Scientist: The target is a bacterial peptidyl-prolyl cis-trans isomerase: MGVAELLLKRKQELIEKNKTEGLAFREEYKLKEGVTETESGLLYEVITIGEGVKPTLSDTVLCHYHGTNINGEVFDSSVLRKKPAAFPLENVIKGWAEGVQLMPVGSKFRFVVKPEIGYKDREISKELGPYSTMIFEVELMGIL

The starting minibinder is: QYSKKEIEEIKKAASKSNIKKTVESMSTKELESAKALLDGKGPTMPLEASAGLAMKMYPDEFYAEVKKELARRKAAQ

The predicted pose of the binder on its target:
């Protein structure tokens, strides 16, 4: 078996593992009190509800976020960097674009994002391989 | 909610005249993420607030500076 064939086989095995474990995590999470599933399959719960307006897809938002895989390993966190992030909602993964539009400014939600509305087959980091389920705690601080 | 003063500071830092300074302060990972997004390779991780806003407001100028800075860092290796 050549190097290219071995690498493809390992990627396929990792994808199946991530799909299977991610699905099991999401099936358990959606049974939790307070969790809502949207039409796209985005799962979320409200940690804190704010009083501001909800952003729209054309808005650039100011957030803090903390992202982990299903094992609690951090793959990205503006909270740990102690610097908030800004992003146009039209430029982010589908799960974020949908989810943040549900948030009044001042809210903090937890999202569980299935790979189909996330990064799909992309390998983002060691902690976030292809077809990974993501957990984000997002604090919507403002609309810029 | 973020204070009005803090938001104005982000907007000031995101000005067109600050793009070079902002890009020079970004990590190489942040620059690569911004370039991938601007190349149309799909969504990436969010950027720090002033950089993210500058990218939205001045995408052509920001992209040019990101490419220049990545090339500069590669040449310095």
């Amino acid at each position: 078996m050549g190097v290219a064939e071995l690498l493809l086989k390992r990627k396929q095995e990792l994808i199946e593992k991530n799909k299977t474990e991610g699905l099991a995590f999401r099936e358990e999470y959606k049974l939790k009190e307070g969790v809502t599933e949207t039409e796209s399959g985005l799962l979320y719960e409200v940690i804190t509800i704010g009083e501001g307006v909800k952003p729209t897809l054309s808005d650039t938002v100011l957030c803090h976020y903390h992202g982990t895989n299903i094992n609690g390993e951090v793959f990205d966190s503006s909270v740990l960097r102690k610097k908030p992030a800004a992003f146009p909602l039209e430029n982010v993964i589908k799960g974020w674009a949908e989810g943040v539009q549900l948030m009044p400014v001042g809210s903090k939600f937890r999202f569980v994002v299935k790979p189909e509305i996330g990064y799909k087959d992309r390998e983002i980091s060691k902690e976030l391989g292809p077809y990974s389920t993501m957990i984000f705690e997002v604090e919507l601080m403002g609309i810029l | 909610q973020y204070s009005k003063k803090e938001i104005e500071e982000i907007k000031k830092a995101a000005s067109k005249s600050n793009i070079k300074k902002t890009v020079e302060s970004m990590s190489t990972k942040e620059l690569e993420s911004a370039k991938a997004l601007l190349d149309g390779k799909g969504p990436t991780m969010p950027l720090e607030a002033s950089a993210g806003l500058a990218m939205k407001m001045y995408p052509d100028e920001f992209y040019a500076e990101v490419k220049k800075e990545l090339a500069r860092r590669k040449a310095a290796q």

All structures and binding outcomes here are computed, not measured.

In the binder, Y2 packs against the target's L62, P84 and M141, and A49 against P84 and A85. Does Y2L/A49V help or harm predicted binding?

Colleague: It harms it. V49 reaches the target's L62 and A86 but leaves A85, while L2 loses P84 and the binder's I10 loses L62. Valine may crowd this patch, though losing the aromatic ring could matter too.

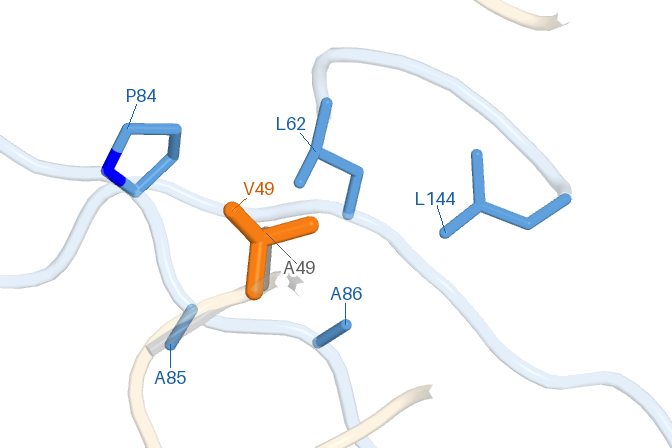
A49V by target residues L62, P84, A85 and A86, with the old side chain gray, the new one orange and the target's residues blue. Throughout, dashed lines are the polar contacts of just the one model drawn; the description keeps to bonds found in a majority of the models.

Scientist: L37 rests on the target's N91, and T44's backbone hydrogen-bonds to Y119. True or false: L37M/T44V weakens predicted binding.

Colleague: True. Both contacts survive, so they don't explain the decline, and neither edit can be singled out.

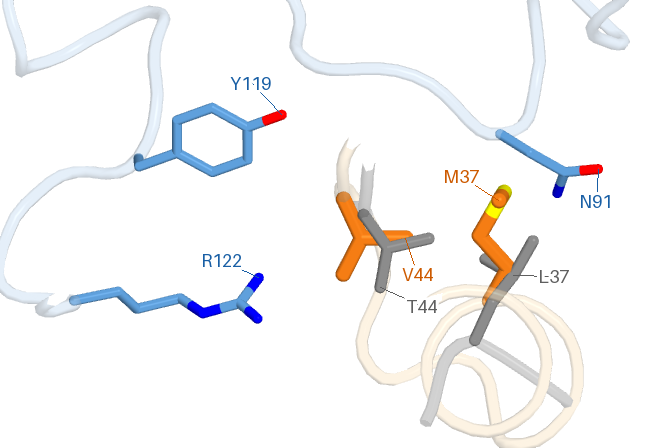
L37M/T44V with target residues N91, Y119 and R122.

Scientist: L53, in the binder's fourth helix, packs against the target's L144. Rank L53R against the current lead, still the starting design.

Colleague: The lead is predicted to bind far more strongly, and the variant has no reliable placement on the target. A long, charged side chain probably suits this hydrophobic contact poorly.

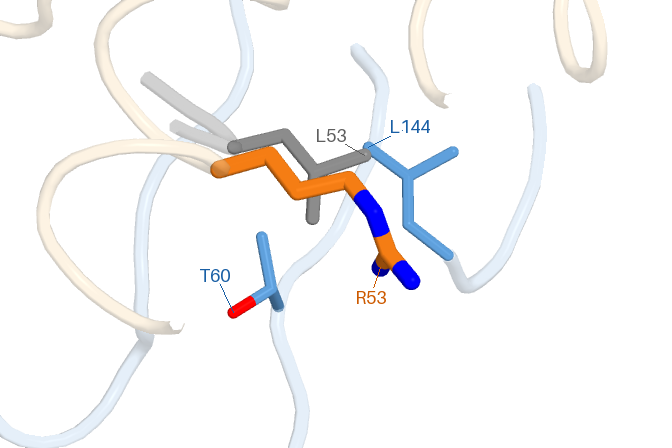
L53R with target residues T60 and L144.

Scientist: In the binder's loop, P43 touches the target's V92 and I93 and hydrogen-bonds to R122 through its backbone. P46 sits against Y65, F87 and W96. Would you classify P43F/P46V as enhancing, reducing or neutral for predicted affinity?

Colleague: Strongly reducing. F43 only grazes R122, and V46 keeps Y65 and F87 but trades W96 for A85. The proline rings likely both fit these hydrophobic surfaces and hold the loop in shape.

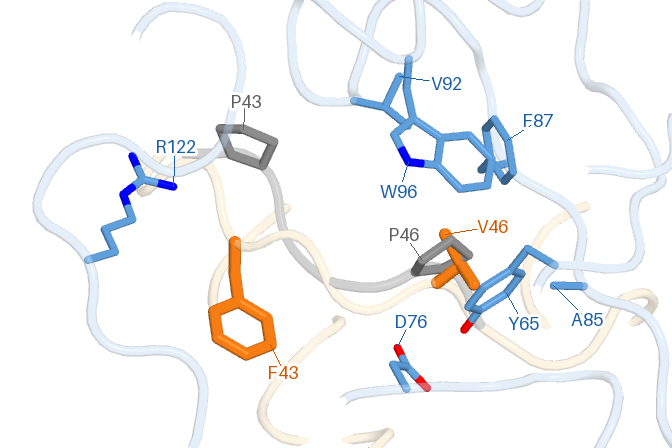
P43F/P46V with target residues Y65, F87, V92, W96 and R122.

Scientist: L47 forms a backbone hydrogen bond with the target's A86, while K56 packs on P88 and makes a salt bridge with E90. Is L47T/K56E a help or a harm?

Colleague: A harm, as modelled. T47 keeps the backbone bond, and E56 retains P88 and hydrogen-bonds to T60. But the salt bridge goes, as does L53's contact with L144. Reversing the charge near E90 may contribute.

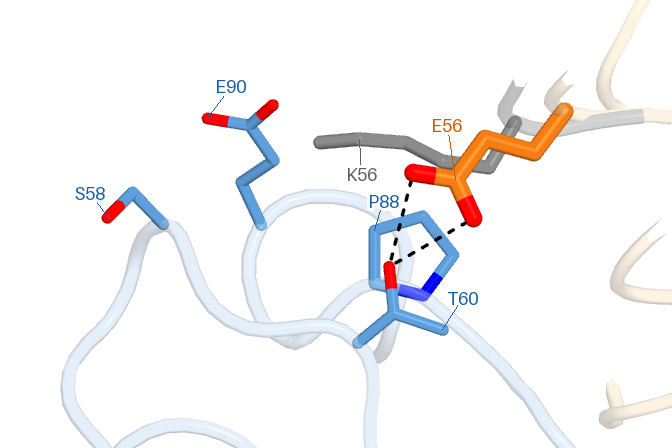
K56E with target residues T60, P88 and E90.

Scientist: I10, in the first helix, touches the target's L62, and L53 touches L144. True or false: I10L/L53V is predicted to bind more weakly.

Colleague: True, by a wide margin, and no dependable pose emerges. Both replacements are hydrophobic, so shape and reach may matter here as well as polarity.

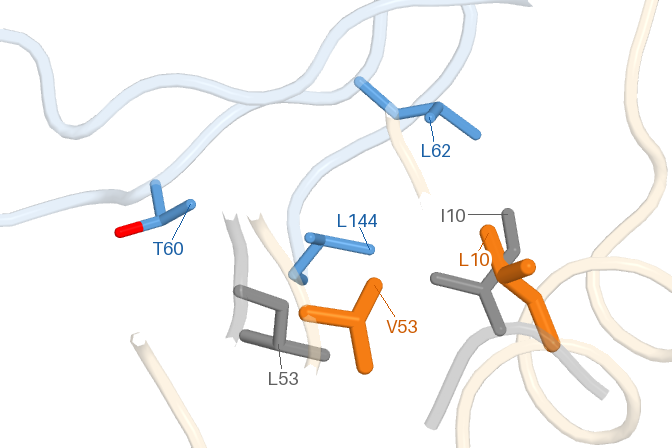
I10L/L53V with target residues T60, L62 and L144.

Scientist: The loop residue K41 only brushes the target's R122. How does K41E rank against the current lead?

Colleague: They look equivalent in predicted binding, so the lead stays. E41 also just skims R122, probably too loosely for its charge to count.

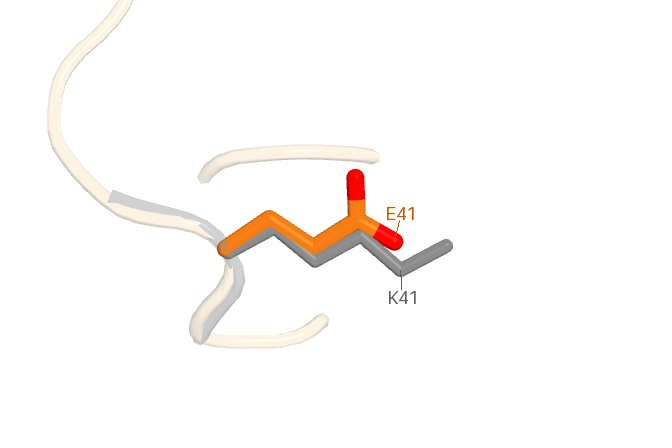
K41E, with no target residue close enough to be drawn.

Scientist: Back to K56, beside the target's P88 and E90. How would you classify K56R?

Colleague: It sharply reduces predicted affinity, leaving no trustworthy pose. Positive charge alone seems insufficient, and arginine's broader tip may not fit where lysine does.

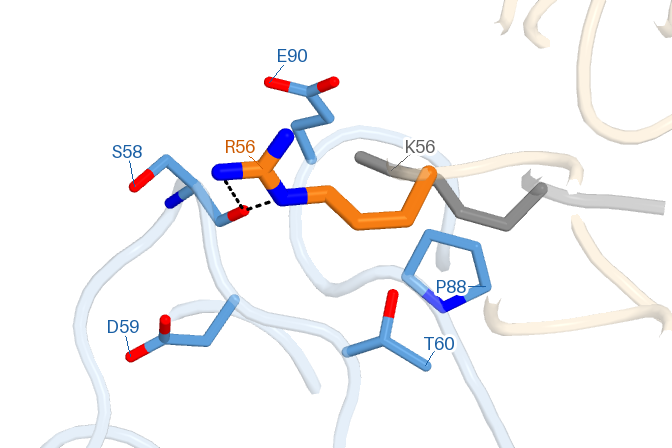
K56R with target residues T60, P88 and E90.

Scientist: Besides touching the target's P84 and A85, A49 makes a backbone hydrogen bond with P84. Tell me plainly whether A49G helps or harms.

Colleague: It harms predicted binding severely, and the binder's position becomes uncertain. Glycine removes the methyl group used for packing and may loosen the helix that presents that backbone bond.

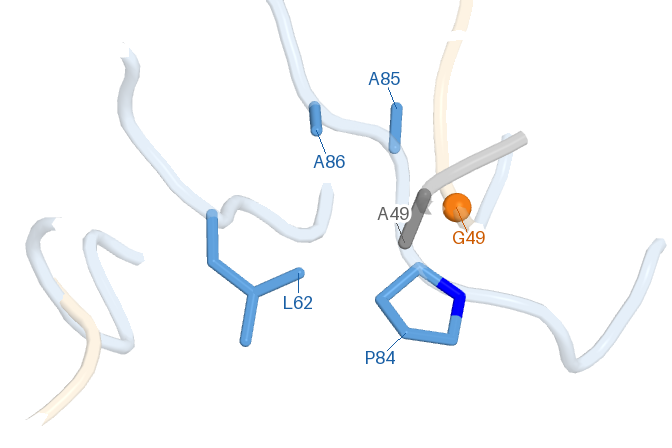
A49G, overlaid on the earlier design's pose, with target residues L62, P84, A85 and A86.

Scientist: L37, in the third helix, leans on the target's N91. True or false: L37E lowers predicted affinity.

Colleague: True, greatly. E37 adds a hydrogen bond to N91, but the neighboring loop rearranges. The binder's K41 and G42 backbones now bond to R122 and T44 touches I124, while P43 loses V92, I93 and R122. The new contacts apparently cannot repay unseating that proline.

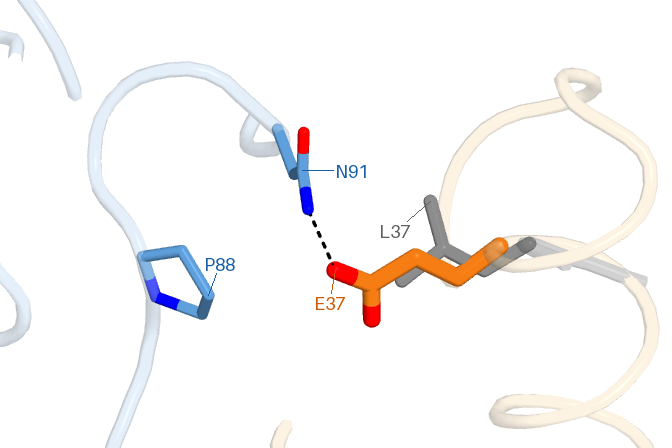
L37E with target residues P88 and N91.

Scientist: T44 meets the target through its backbone bond to Y119. Which is predicted to bind more strongly, T44L or the current lead?

Colleague: The variant, which becomes the current lead. L44 packs on the target's N91 and bonds to it backbone to backbone instead. The binder's P43 gains Y119, although I7 loses L144. The benefit plausibly comes from a better-seated loop.

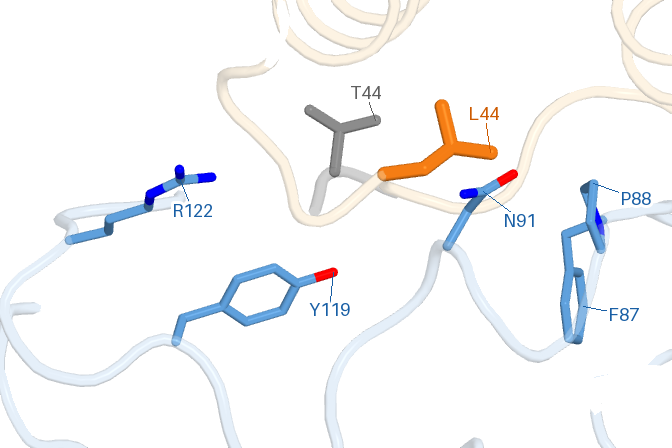
T44L with target residues N91, Y119 and R122.

Scientist: In this lead, E48 packs on the target's K83, and K56 on P88. Is E48A/K56L enhancing, reducing or neutral?

Colleague: Heavily reducing for predicted affinity, with no convincing arrangement of the complex. Two long, charged side chains go at once, and either could be responsible.

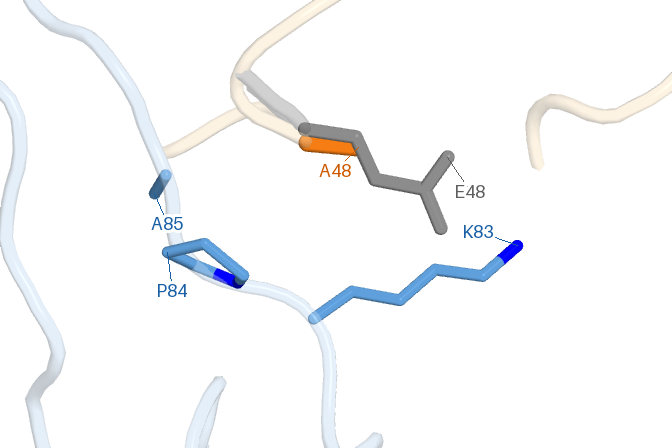
E48A with target residues K83, P84 and A85.

Scientist: K29 hydrogen-bonds to the backbone of the target's I124, and E48 lies against K83. Does K29L/E48D help or harm?

Colleague: It harms predicted binding. D48 keeps K83 and gains a salt bridge with R81, while L29 packs on I124 without the hydrogen bond. Losing that bond or shortening the acidic side chain may outweigh the new charge pair.

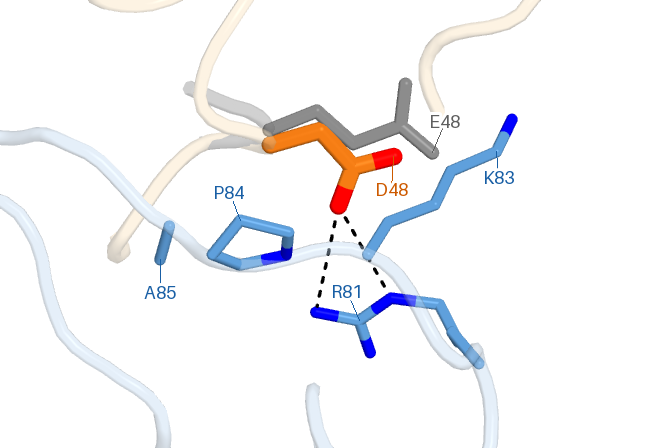
E48D with target residues R81, K83, P84 and A85.

Scientist: I10 contacts the target's L62, and P46 nestles among Y65, F87 and W96. True or false: I10V/P46R gives a weaker binder in the predictions.

Colleague: True, a much weaker one. R46 leaves the aromatic rings for a salt bridge with D76, close to the like-charged R81. V10 shifts to L144, and K56 bonds to the target's S58 backbone, but A49 stops packing on P84 and A85. Vacating the aromatic pocket is a likely cost, though I10V may share the blame.

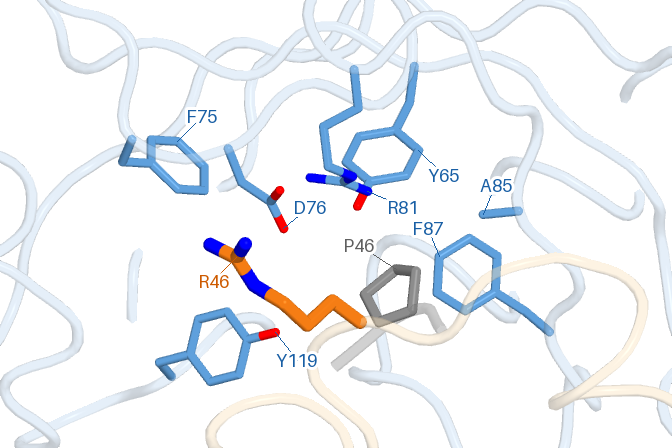
P46R with target residues Y65, D76, R81 and F87.

Scientist: A49 sits against the target's P84 and A85. Where does A49F rank beside the current lead?

Colleague: Far below it in predicted binding, without a credible pose. A ring probably cannot fit where the two backbones approach so closely. Taken with the glycine and valine variants, this suggests room for about a methyl group.

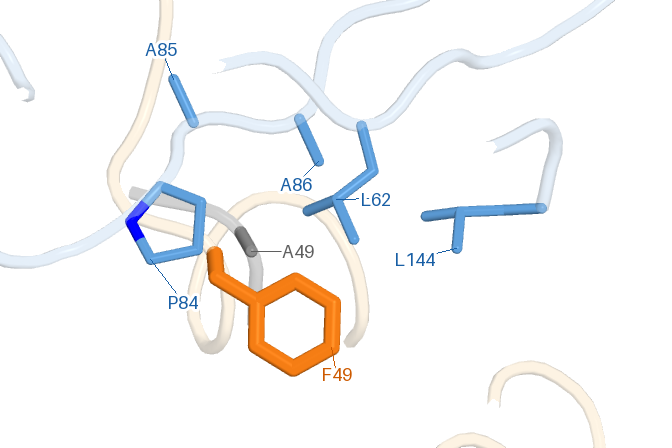
A49F with target residues L62, P84, A85 and A86.

Scientist: L44 has both packing and a backbone bond with the target's N91. What class does L44M fall into?

Colleague: Affinity-reducing, by prediction. M44 makes the same contacts, so they offer no explanation. Methionine's greater flexibility is one possibility.

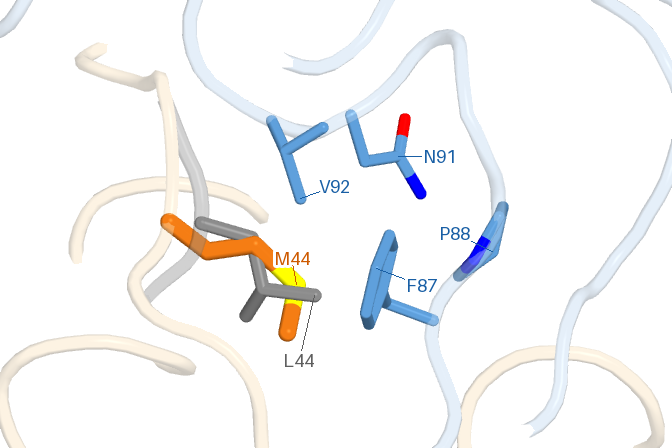
L44M with target residues F87, P88, N91 and V92.

Scientist: K56 lies along the target's P88. Does K56Y help or harm?

Colleague: It does great harm to predicted binding. Y56 loses P88 and scarcely reaches T60. A rigid ring may be unable to follow the surface as lysine's slender chain does.

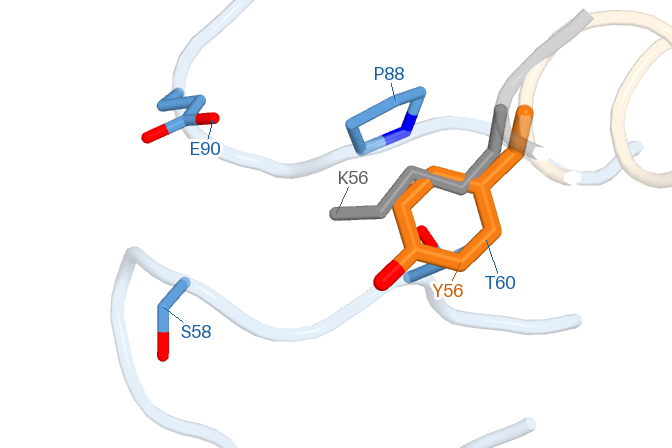
K56Y with target residues T60, P88 and E90.

Scientist: L37 and L44 both pack on the target's N91, and L44 also bonds to its backbone. True or false: L37F/L44Q weakens predicted binding.

Colleague: False. It is predicted to bind more strongly and becomes the current lead. Both residues still pack on N91, and Q44 keeps the backbone bond while adding another hydrogen bond to it. The binder's I7 regains L144, while A49 stops packing on P84. Glutamine's amide is a natural partner for asparagine, but F37 arrives with it, so neither gets sole credit.

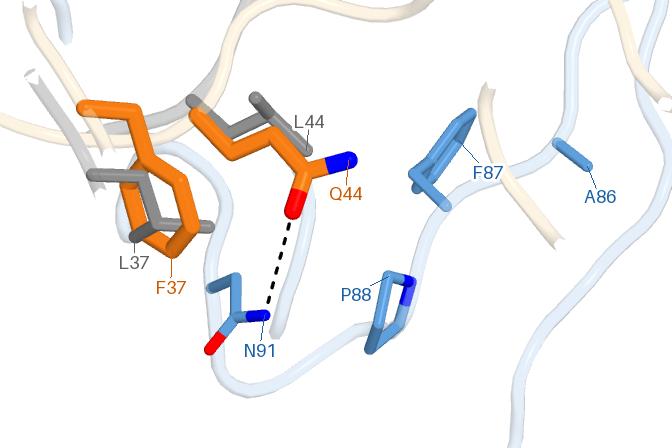
L37F/L44Q with target residues A86, F87, P88 and N91.

Scientist: Which design is best overall?

Colleague: That one, which carries L37F/T44Q relative to the start. It is predicted to bind far better than the starting design, with a confidently modelled interface. Its sequence is: QYSKKEIEEIKKAASKSNIKKTVESMSTKELESAKAFLDGKGPQMPLEASAGLAMKMYPDEFYAEVKKELARRKAAQ

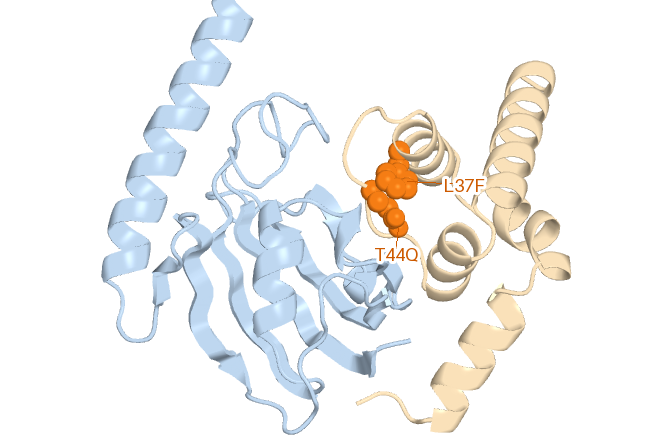
The final complex, with the target pale blue, the binder pale orange and the side chains that differ from the start as orange spheres.

Scientist: So what does this target want from a binder?

Colleague: The predictions favor a closely fitted loop, with the binder's P43 against the target's V92, I93 and Y119, and P46 among Y65, F87 and W96. Backbone hydrogen bonds run from binder positions 44, 47 and 49 to the target's N91, A86 and P84. The target's N91 is where change pays off, with leucine at binder position 44 or, better, glutamine there together with phenylalanine at 37.

Around the loop, they favor alanine at 49, leucine at 53 against the target's L144, and lysine at 56 along P88. The binder's Y2 and I10 against L62, and E48 against K83, also look worth keeping, although they are only changed in pairs of edits. Position 41 tolerates a charge reversal.

They disfavor glycine or bulk at 49, glutamate at 37, arginine at 53, and replacing K56 or the loop prolines. An added salt bridge or hydrogen bond is no guarantee of stronger predicted binding, especially when existing packing is lost along the way.